# Design review: an antibody Fv against a DUF370 protein

The target was a DUF370 domain-containing protein from Leptotrichiaceae. Its site spanned helices, strands and loops, and combined hydrophobic patches with several arginines and lysines.

Target sequence: MYIYIENNNFIPLKDIILIIEHSDFVKDKKNRDYLNKYRKKIIDLSRKEPRTIIMTNEFIYISSYTNRALKMRAEEMENLKNL

Starting Fv: VH: DVKLVESGGGLVKLGGSLKLSCAASGFTLKDYIMSWVRQTPEKRLELVATIISDHHPLYHPDTMKGRFTISRDNAKNTLYLQMSSLKSEDTALYYCARQDEDLLYALDYWGQGTTLTVSS VL: DVVMTQTPLSLPVSLGDPASISCRSSQSVVDYLGDISLHWYLQKPGQSPKLLIYKVSNRASGVPDKFSGSGSGTDFTLKISRVEAEDQGVYFCSQGSPPHSTFGGGTKLEIK

Predicted starting complex, target first:
């Protein structure tokens, strides 16, 4: 099972450590410091509209899709596979 | 001294293929985010492709429709751009450039560029 | 994509005069940490682009202090306090990170 995000990125659910709203995550200074330290591993797909942070084993993705929108896209992909 | 030298450009027919190379010296290529940027005949600059790690390429959607592949050979300290199914709009001067995340992804070093001309 | 609009497209300037170049974005260029990835490049005639200003206002290594950058929101400005012949070329602004970095259309600065 995969989550599709912008720029043709498909992330296996098994690789995902954390999915969180960007606004909630960046309220904490320790979390901001973490993102700043790991900029090289951040793939910002949001086109300056960051809504969701997706942490995986290797990379941190920033998406313009809300958590709800990402869930709906994953369900659509599963329905297509079952056709 | 940081230096980037592109090569492999030339004249190619519509639908043809070409591989560009960028030889890096003065730094270890794999430690940096590397990009190909092209300059069109109208002088516009466009990001084409970026390699963040050995196995994680990123492509600009408008310039990449499954036709371009960025890669690198760390032993040769060389970056590549494989282009296929070439179109007239791919005619440009192609630059290899280094990005620095500490400068918020500014392109701090550019090569001299290599020219691709796509003809009918 | 964020569209970067530069004005003017052509800027003839008398030797020794100040120059000002505008770059405007179609939307906010503030990143996920609140930083602004707005950069300026100079492409002198017959040369490749070179980094001039990064992060709005920071001069790259070796860039003279006659170059200054400023701005906020969607409006950014590059200023040259006193133009010399070696300052001729095309100035580009840019924003963002891969894969969605975009460039302005350029401003050609010429001595008239």
């Amino acid at each position: 099972m995969y989550i599709y995000i912008e720029n043709n990125n498909f992330i296996p659910l098994k690789d995902i450590i954390l999915i969180i709203e960007h606004s909630d995550f960046v309220k904490d200074k320790k979390n901001r410091d973490y993102l700043n330290k790991y900029r090289k591993k951040i793939i910002d797909l949001s086109r300056k509209e960051p809504r969701t942070i997706i942490m995986t084993n290797e990379f941190i993705y920033i998406s313009s899709y809300t958590n709800r929108a990402l869930k709906m896209r994953a369900e659509e992909m599963e329905n297509l596979k079952n056709l | 001294d940081v230096k980037l030298v592109e090569s492999g450009g030339g004249l190619v027919k519509l639908g043809g293929s070409l591989k560009l190379s960028c030889a890096a010296s003065g730094f270890t290529l794999k430690d940096y985010i590397m990009s190909w940027v092209r300059q069109t005949p109208e002088k516009r600059l466009e990001l084409v492709a970026t390699i963040i790690s050995d196995h994680h390429p990123l492509y600009h959607p408008d310039t990449m429709k499954g036709r371009f592949t960025i890669s690198r050979d760390n032993a040769k300290n060389t970056l590549y751009l494989q282009m296929s199914s070439l179109k007239s709009e791919d005619t440009a001067l192609y630059y290899c450039a280094r990005q620095d995340e500490d400068l918020l992804y500014a392109l701090d070093y550019w090569g001299q560029g290599t020219t691709l001309t796509v003809s009918s | 994509d964020v569209v970067m609009t530069q004005t003017p497209l052509s800027l003839p300037v008398s030797l020794g005069d100040p120059a000002s170049i505008s770059c405007r974005s179609s939307q906010s260029v503030v990143d996920y940490l609140g930083d602004i990835s707005l950069h300026w490049y100079l492409q002198k005639p017959g040369q490749s682009p070179k980094l001039l200003i990064y992060k709005v206002s920071n001069r790259a290594s070796g860039v003279p202090d006659k170059f200054s950058g400023s701005g906020s929101g969607t409006d950014f400005t590059l200023k040259i306090s006193r133009v010399e012949a070696e300052d001729q070329g095309v100035y580009f602004c840019s924003q963002g990170s891969p894969p969605h970095s975009t460039f302005g259309g350029g401003t050609k600065l010429e001595i008239k």

Nothing was measured at the bench; all structures and effects on binding were computed. Numbering runs sequentially along each chain rather than following an antibody scheme. Binder residues carry VH or VL, and residues without a prefix belong to the target.

In the starting model, VL D31 and VL D35 formed salt bridges with R39, while VL Y32 lay against I42, D44, P50 and I62. VH CDR2 covered the strand residues I43, F59 and Y61, VH CDR3 met R39 and K40, and VL CDR3 reached L45 and R47. Each design was made from, and compared with, the incumbent, the best design up to that point.

## VL V29D

Taken alone, VL V29D was predicted to bind far less tightly than the incumbent, the starting Fv. VL V29, in CDR1, had only grazed K48, yet the variant could not be placed on the target with confidence. Lost contacts hardly explained this. The valine may have supported the loop's shape in a way that a charged aspartate could not.

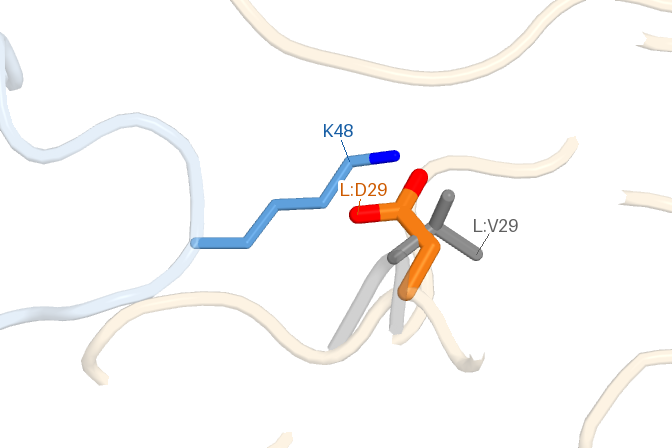
VL V29D beside target K48, with the old side chain in gray, the new one in orange and the target in blue. Only one of the repeated predictions is pictured each time, with dashes for its possible hydrogen bonds; the text counts only contacts that most of the models share.

## VH E101D/L104N and VL H100P

Introducing VH E101D/L104N and VL H100P brought a decline in predicted binding. In VH CDR3, the aspartate formed a salt bridge with K40, and both new residues traded packing on R39 for hydrogen bonding. In VL CDR3, the proline gave up the histidine's hold on L45 and R47.

The pose shifted, and R39 lost its bonds to VL D31, VL Y32 and VH Y105. The new polar contacts apparently did not repay these losses, though no single mutation could be blamed.

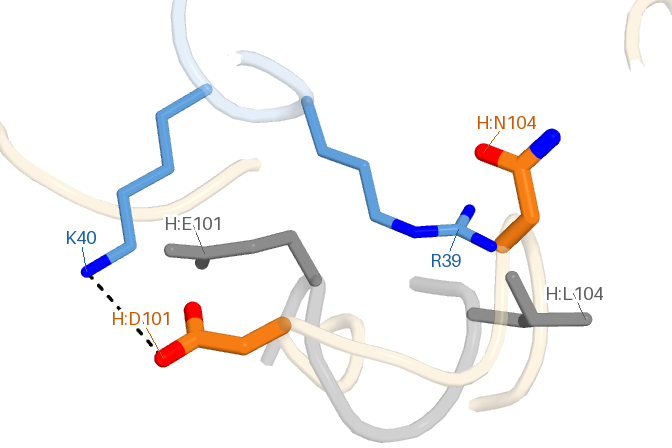
VH E101D/L104N with target R39 and K40.

## VL Y32M/S97R/H100T

Next came VL Y32M/S97R/H100T. Predicted affinity for the target: much worse. No reliable pose emerged. Besides its packing, VL Y32 had hydrogen-bonded to R39 and, through the backbone, to H22. VL H100 had bonded to R47, while VL S97 had only brushed D44. Removing the rings and adding an arginine near a basic site could each have hurt, but the effects were not separable.

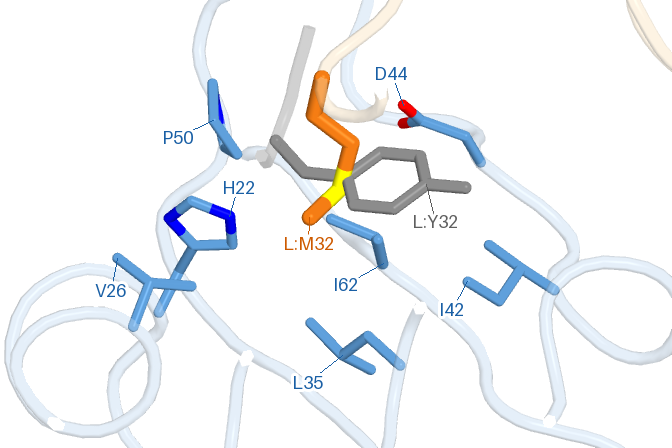
VL Y32M among target H22, L35, I42, D44, P50 and I62.

## VH D31Y/Y32W and VL Q27D

Following VH D31Y/Y32W and VL Q27D, computed affinity fell sharply relative to the incumbent. In the CDR1 loops, VH D31 had made a backbone hydrogen bond to K40, with VH Y32 just reaching that lysine and VL Q27 skimming R47 and K48. The variant's placement was too uncertain to assign contacts. Extra bulk and a lost negative charge near K40 were possible causes, although the VL mutation may also have contributed.

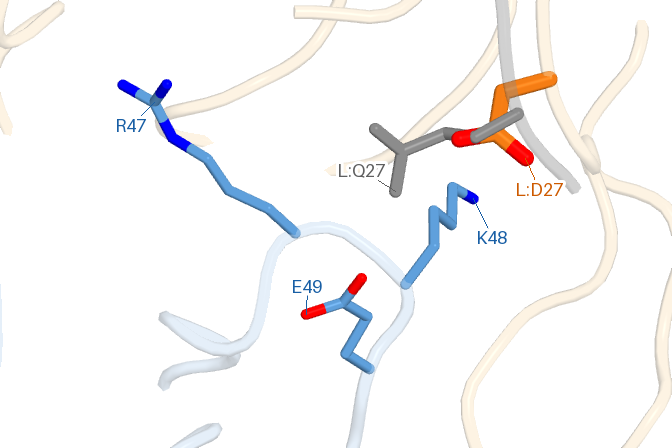
VL Q27D near target R47, K48 and E49.

## VL L33I

On its own, VL L33I was expected to bind less tightly than the incumbent. This CDR1 leucine had rested on the helix residues R32, L35 and N36; isoleucine left R32 and reached R39. Neighbouring VL Y32 gained L35 and lost P50. Branching closer to the backbone probably altered how the loop sat against the helix, even with size and hydrophobicity conserved.

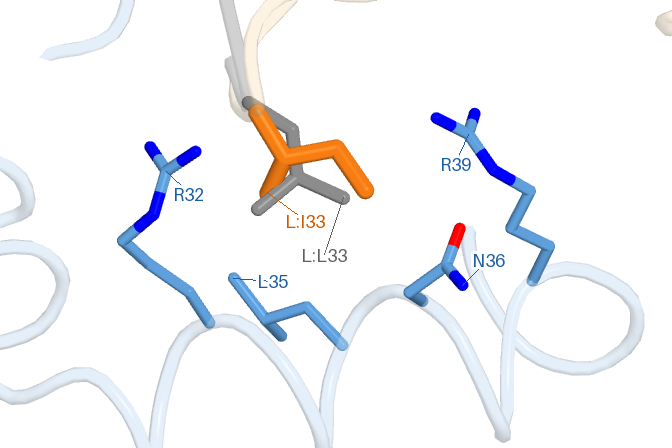
VL L33I against target R32, L35, N36 and R39.

## VL S28T

Introducing VL S28T gave weaker modelled binding. The CDR1 serine had made glancing contact with K48, and threonine kept no consistent contact. Farther away, VL Y32 gained L35, but VH L104 came off R39 and VH Y105 lost its hydrogen bond to the R39 backbone. The extra methyl group may have acted indirectly, by changing how the Fv was seated.

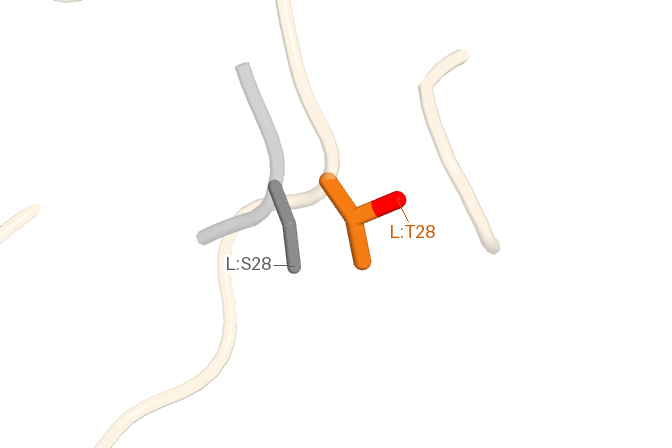
VL S28T, with no target residue near enough to be drawn.

## VH H56F

The next mutation was VH H56F. Computed affinity: worse. In CDR2, the histidine had packed against I43, F59 and Y61, whereas phenylalanine kept only Y61. A more hydrophobic ring might seem suited to this patch, but the smaller, polar one apparently fitted it better.

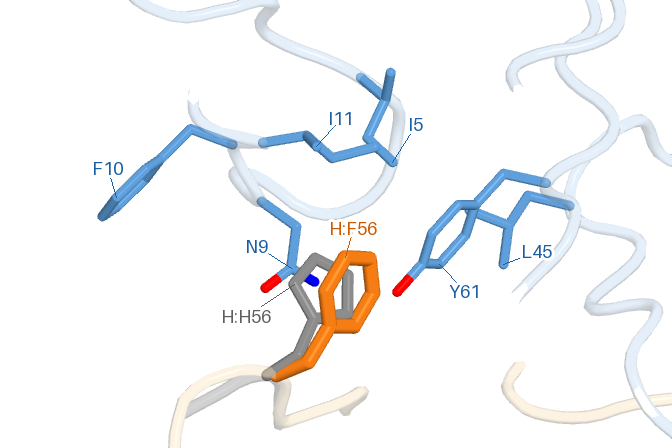
VH H56F, with the old binder laid onto the new pose, near target I5, N9, F10, I11, L45 and Y61.

## VL V29E

With the incumbent as reference, predicted affinity after VL V29E decreased greatly. As with aspartate, replacing a valine that scarcely met K48 left no trustworthy pose. The longer acid's reach did not help, which suggested that this position needed a hydrophobic side chain more than a charge to pair with the lysine.

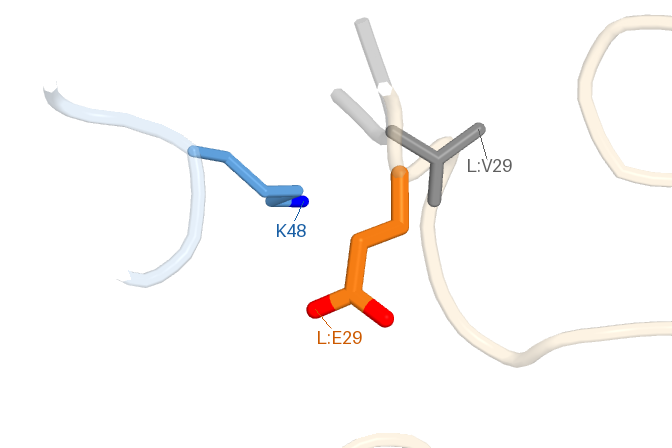
VL V29E beside target K48.

## VL P98N

Taken alone, VL P98N was predicted to hold the target less tightly than the incumbent. Both proline and asparagine sat at the fringe of D44. However, the CDR3 neighbours VL P99 and VL H100 lost their packing on L45, and VH L104 lost R39. Proline's restricted backbone probably helped position the residues that did make contact.

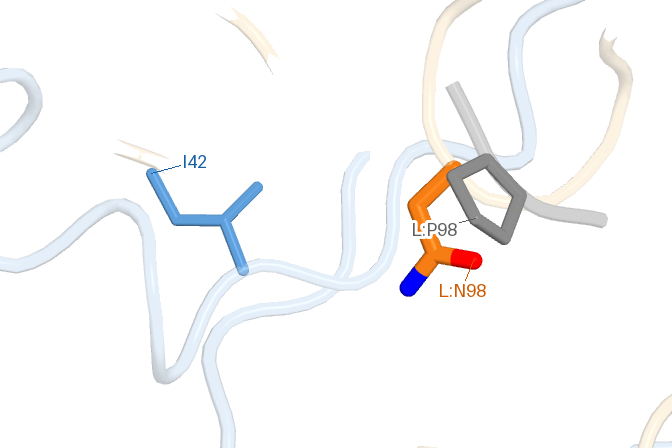
VL P98N with target I42.

## VL H100Y

Introducing VL H100Y produced an improvement in predicted binding, and this design replaced the starting Fv as incumbent. Tyrosine kept the packing on L45 and R47 but lacked the histidine's hydrogen bond to R47. That bond was apparently dispensable: a larger aromatic face may have covered the leucine and the arginine's long side chain more effectively.

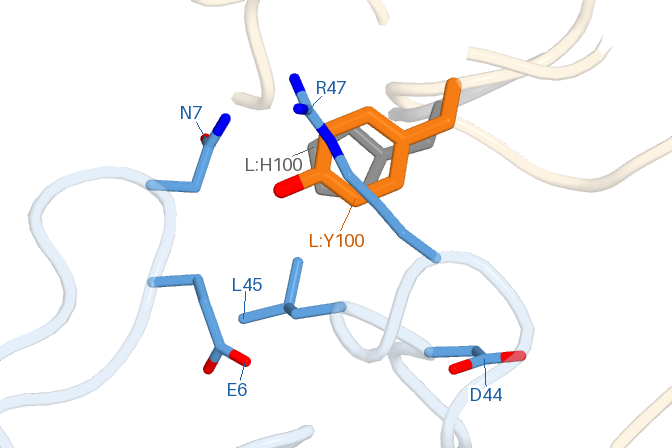
VL H100Y among target E6, N7, D44, L45 and R47.

## VL L33N

Next came VL L33N. Modelled affinity: far worse. In the incumbent, the leucine lay along R32, L35, N36 and R39; with asparagine, no dependable pose was found. A short polar amide was probably a poor partner for L35 and the aliphatic stems of the arginines.

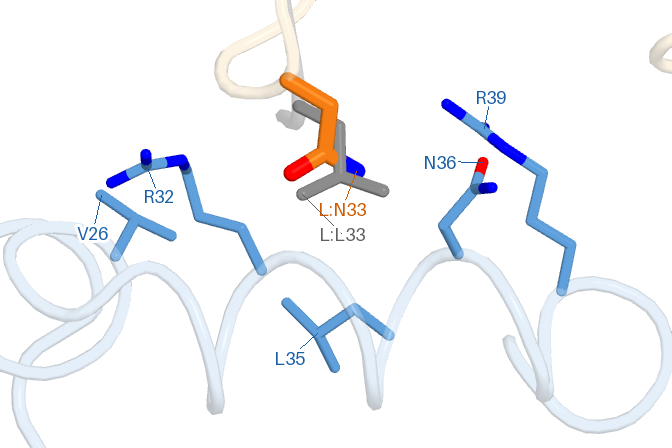
VL L33N, laid onto the earlier design's pose, with target V26, R32, L35, N36 and R39.

## VH S53R

After VH S53R, computed affinity decreased relative to the incumbent. The CDR2 serine had lightly touched E58 and F59. Arginine formed no salt bridge with E58 and instead grazed K40. Repulsion from that lysine was plausible, but such faint contacts did not settle the cause.

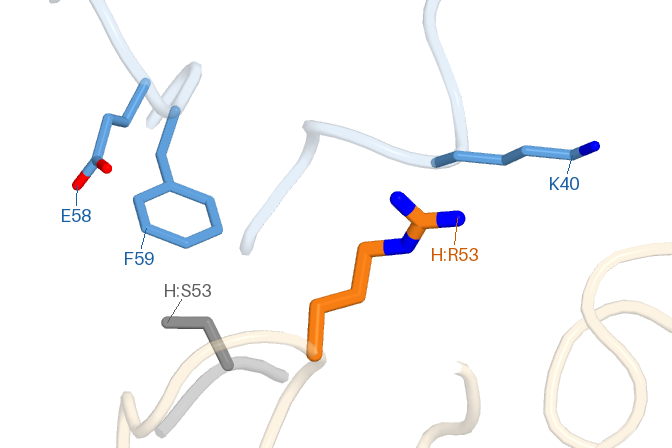
VH S53R near target K40, E58 and F59.

## VH I52M and VL V30D/L33I

Taken together, VH I52M and VL V30D/L33I were predicted to bind the target more tightly than the incumbent, and all were carried forward alongside VL H100Y. VH M52 kept the packing on I43 and F59, VL D30 stayed at the edge of K48, and VL I33 retained the leucine's helix contacts, including R32. Nearby, VL V29 gained a backbone hydrogen bond to K48 and VL Y32 picked up L35.

A flexible methionine may have fitted the strands better, and the aspartate may have drawn the loop toward K48. No mutation could be credited individually. VL L33I alone had weakened predicted binding in the starting Fv, so its cost here was presumably either outweighed or removed by the other changes.

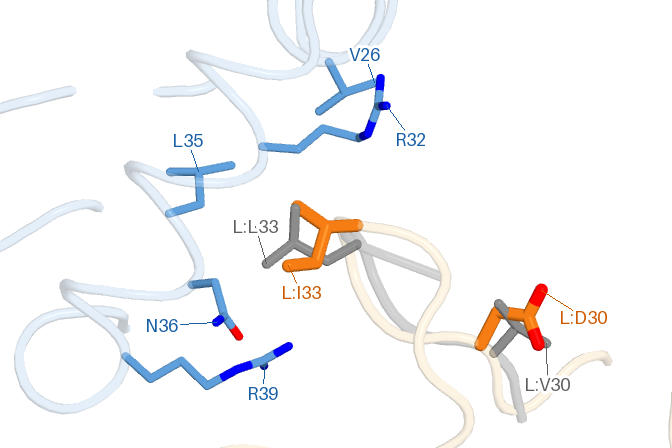
VL V30D/L33I with target V26, R32, L35, N36 and R39.

## VL I33V/P99V/Y100N

Introducing VL I33V/P99V/Y100N led to a large decline in predicted binding. VL V33 no longer reached N36 or R39, VL V99 only brushed L45 where proline had packed, and VL N100 kept R47 but lost L45. The hydrogen bonds from VH Y105 to R39 and VL V29 to K48 also disappeared, although VL S37 gained one to K48. Thinner packing on both the helix and L45 was the likely combined cause.

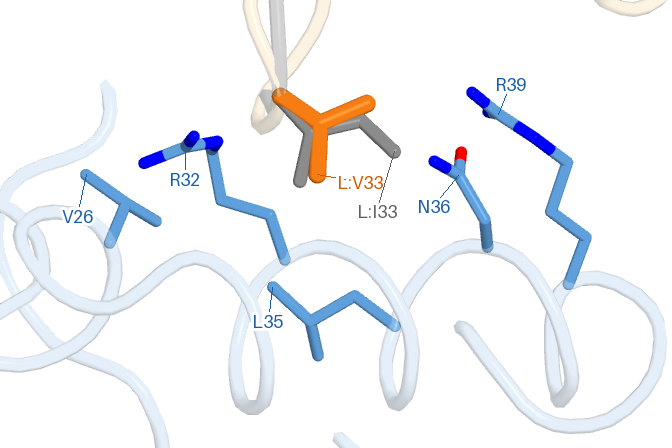
VL I33V against target V26, R32, L35, N36 and R39.

## VH Y105Q

The next mutation was VH Y105Q. Expected affinity: much worse. The CDR3 tyrosine had hydrogen-bonded to the backbone of R39, which glutamine hardly reached. Glutamine can also donate a hydrogen bond, but it probably lacked the length and rigidity to deliver one here.

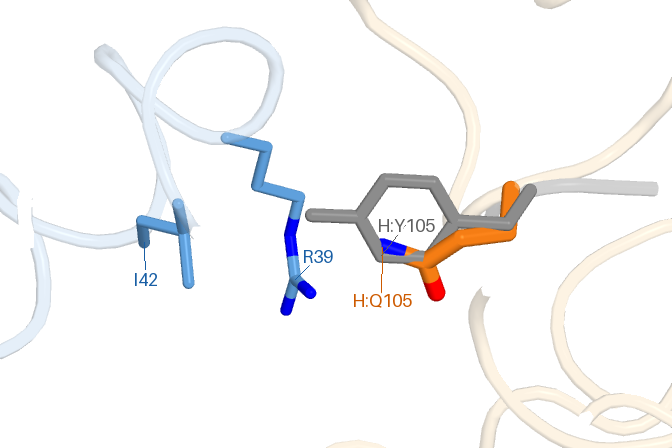
VH Y105Q near target R39 and I42.

## VH I52M and VL V30D/L33I/H100Y

The best design overall carried VH I52M and VL V30D/L33I/H100Y. It was predicted to bind far better than the starting Fv, and its interface was modelled with confidence.

Final Fv: VH: DVKLVESGGGLVKLGGSLKLSCAASGFTLKDYIMSWVRQTPEKRLELVATIMSDHHPLYHPDTMKGRFTISRDNAKNTLYLQMSSLKSEDTALYYCARQDEDLLYALDYWGQGTTLTVSS VL: DVVMTQTPLSLPVSLGDPASISCRSSQSVDDYIGDISLHWYLQKPGQSPKLLIYKVSNRASGVPDKFSGSGSGTDFTLKISRVEAEDQGVYFCSQGSPPYSTFGGGTKLEIK

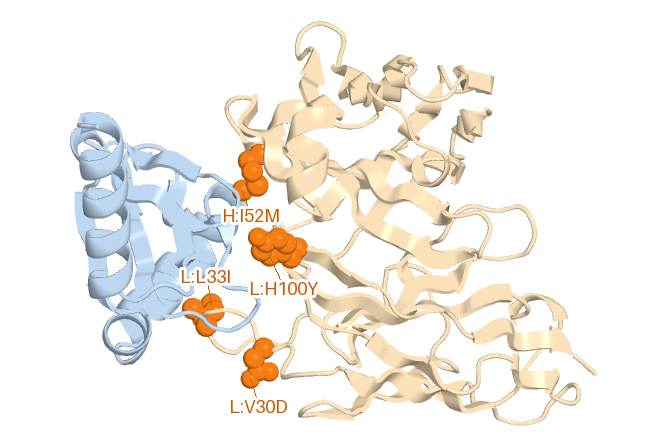
The whole final complex, with the target in pale blue, the binder in pale orange and the side chains of VH I52M and VL V30D/L33I/H100Y as orange spheres.

## What this target wants from a binder

The predictions favored a binder that surrounded R39: acids at VL 31 and VL 35, and tyrosines at VL 32 and VH 105 for hydrogen bonding. Other acids met the remaining basic residues, with VH E101 pairing with K40 and VL D1 with R47.

They also favored well-fitted packing. That meant tyrosine at VL 100 over L45 and R47, prolines at VL 98 and VL 99 beside it, and leucine or isoleucine at VL 33 against the helix, with isoleucine succeeding only in combination. Over I43 and F59, they favored histidine at VH 56 and a hydrophobic residue at VH 52.

The clearest things to avoid were acids at VL 29, asparagine at VL 33 and glutamine at VH 105. Threonine at VL 28, asparagine at VL 98, arginine at VH 53 and phenylalanine at VH 56 carried smaller predicted costs. Neither sparse contact nor a nearby opposite charge made a position safe to mutate, probably because some of these residues held the binding loops in place.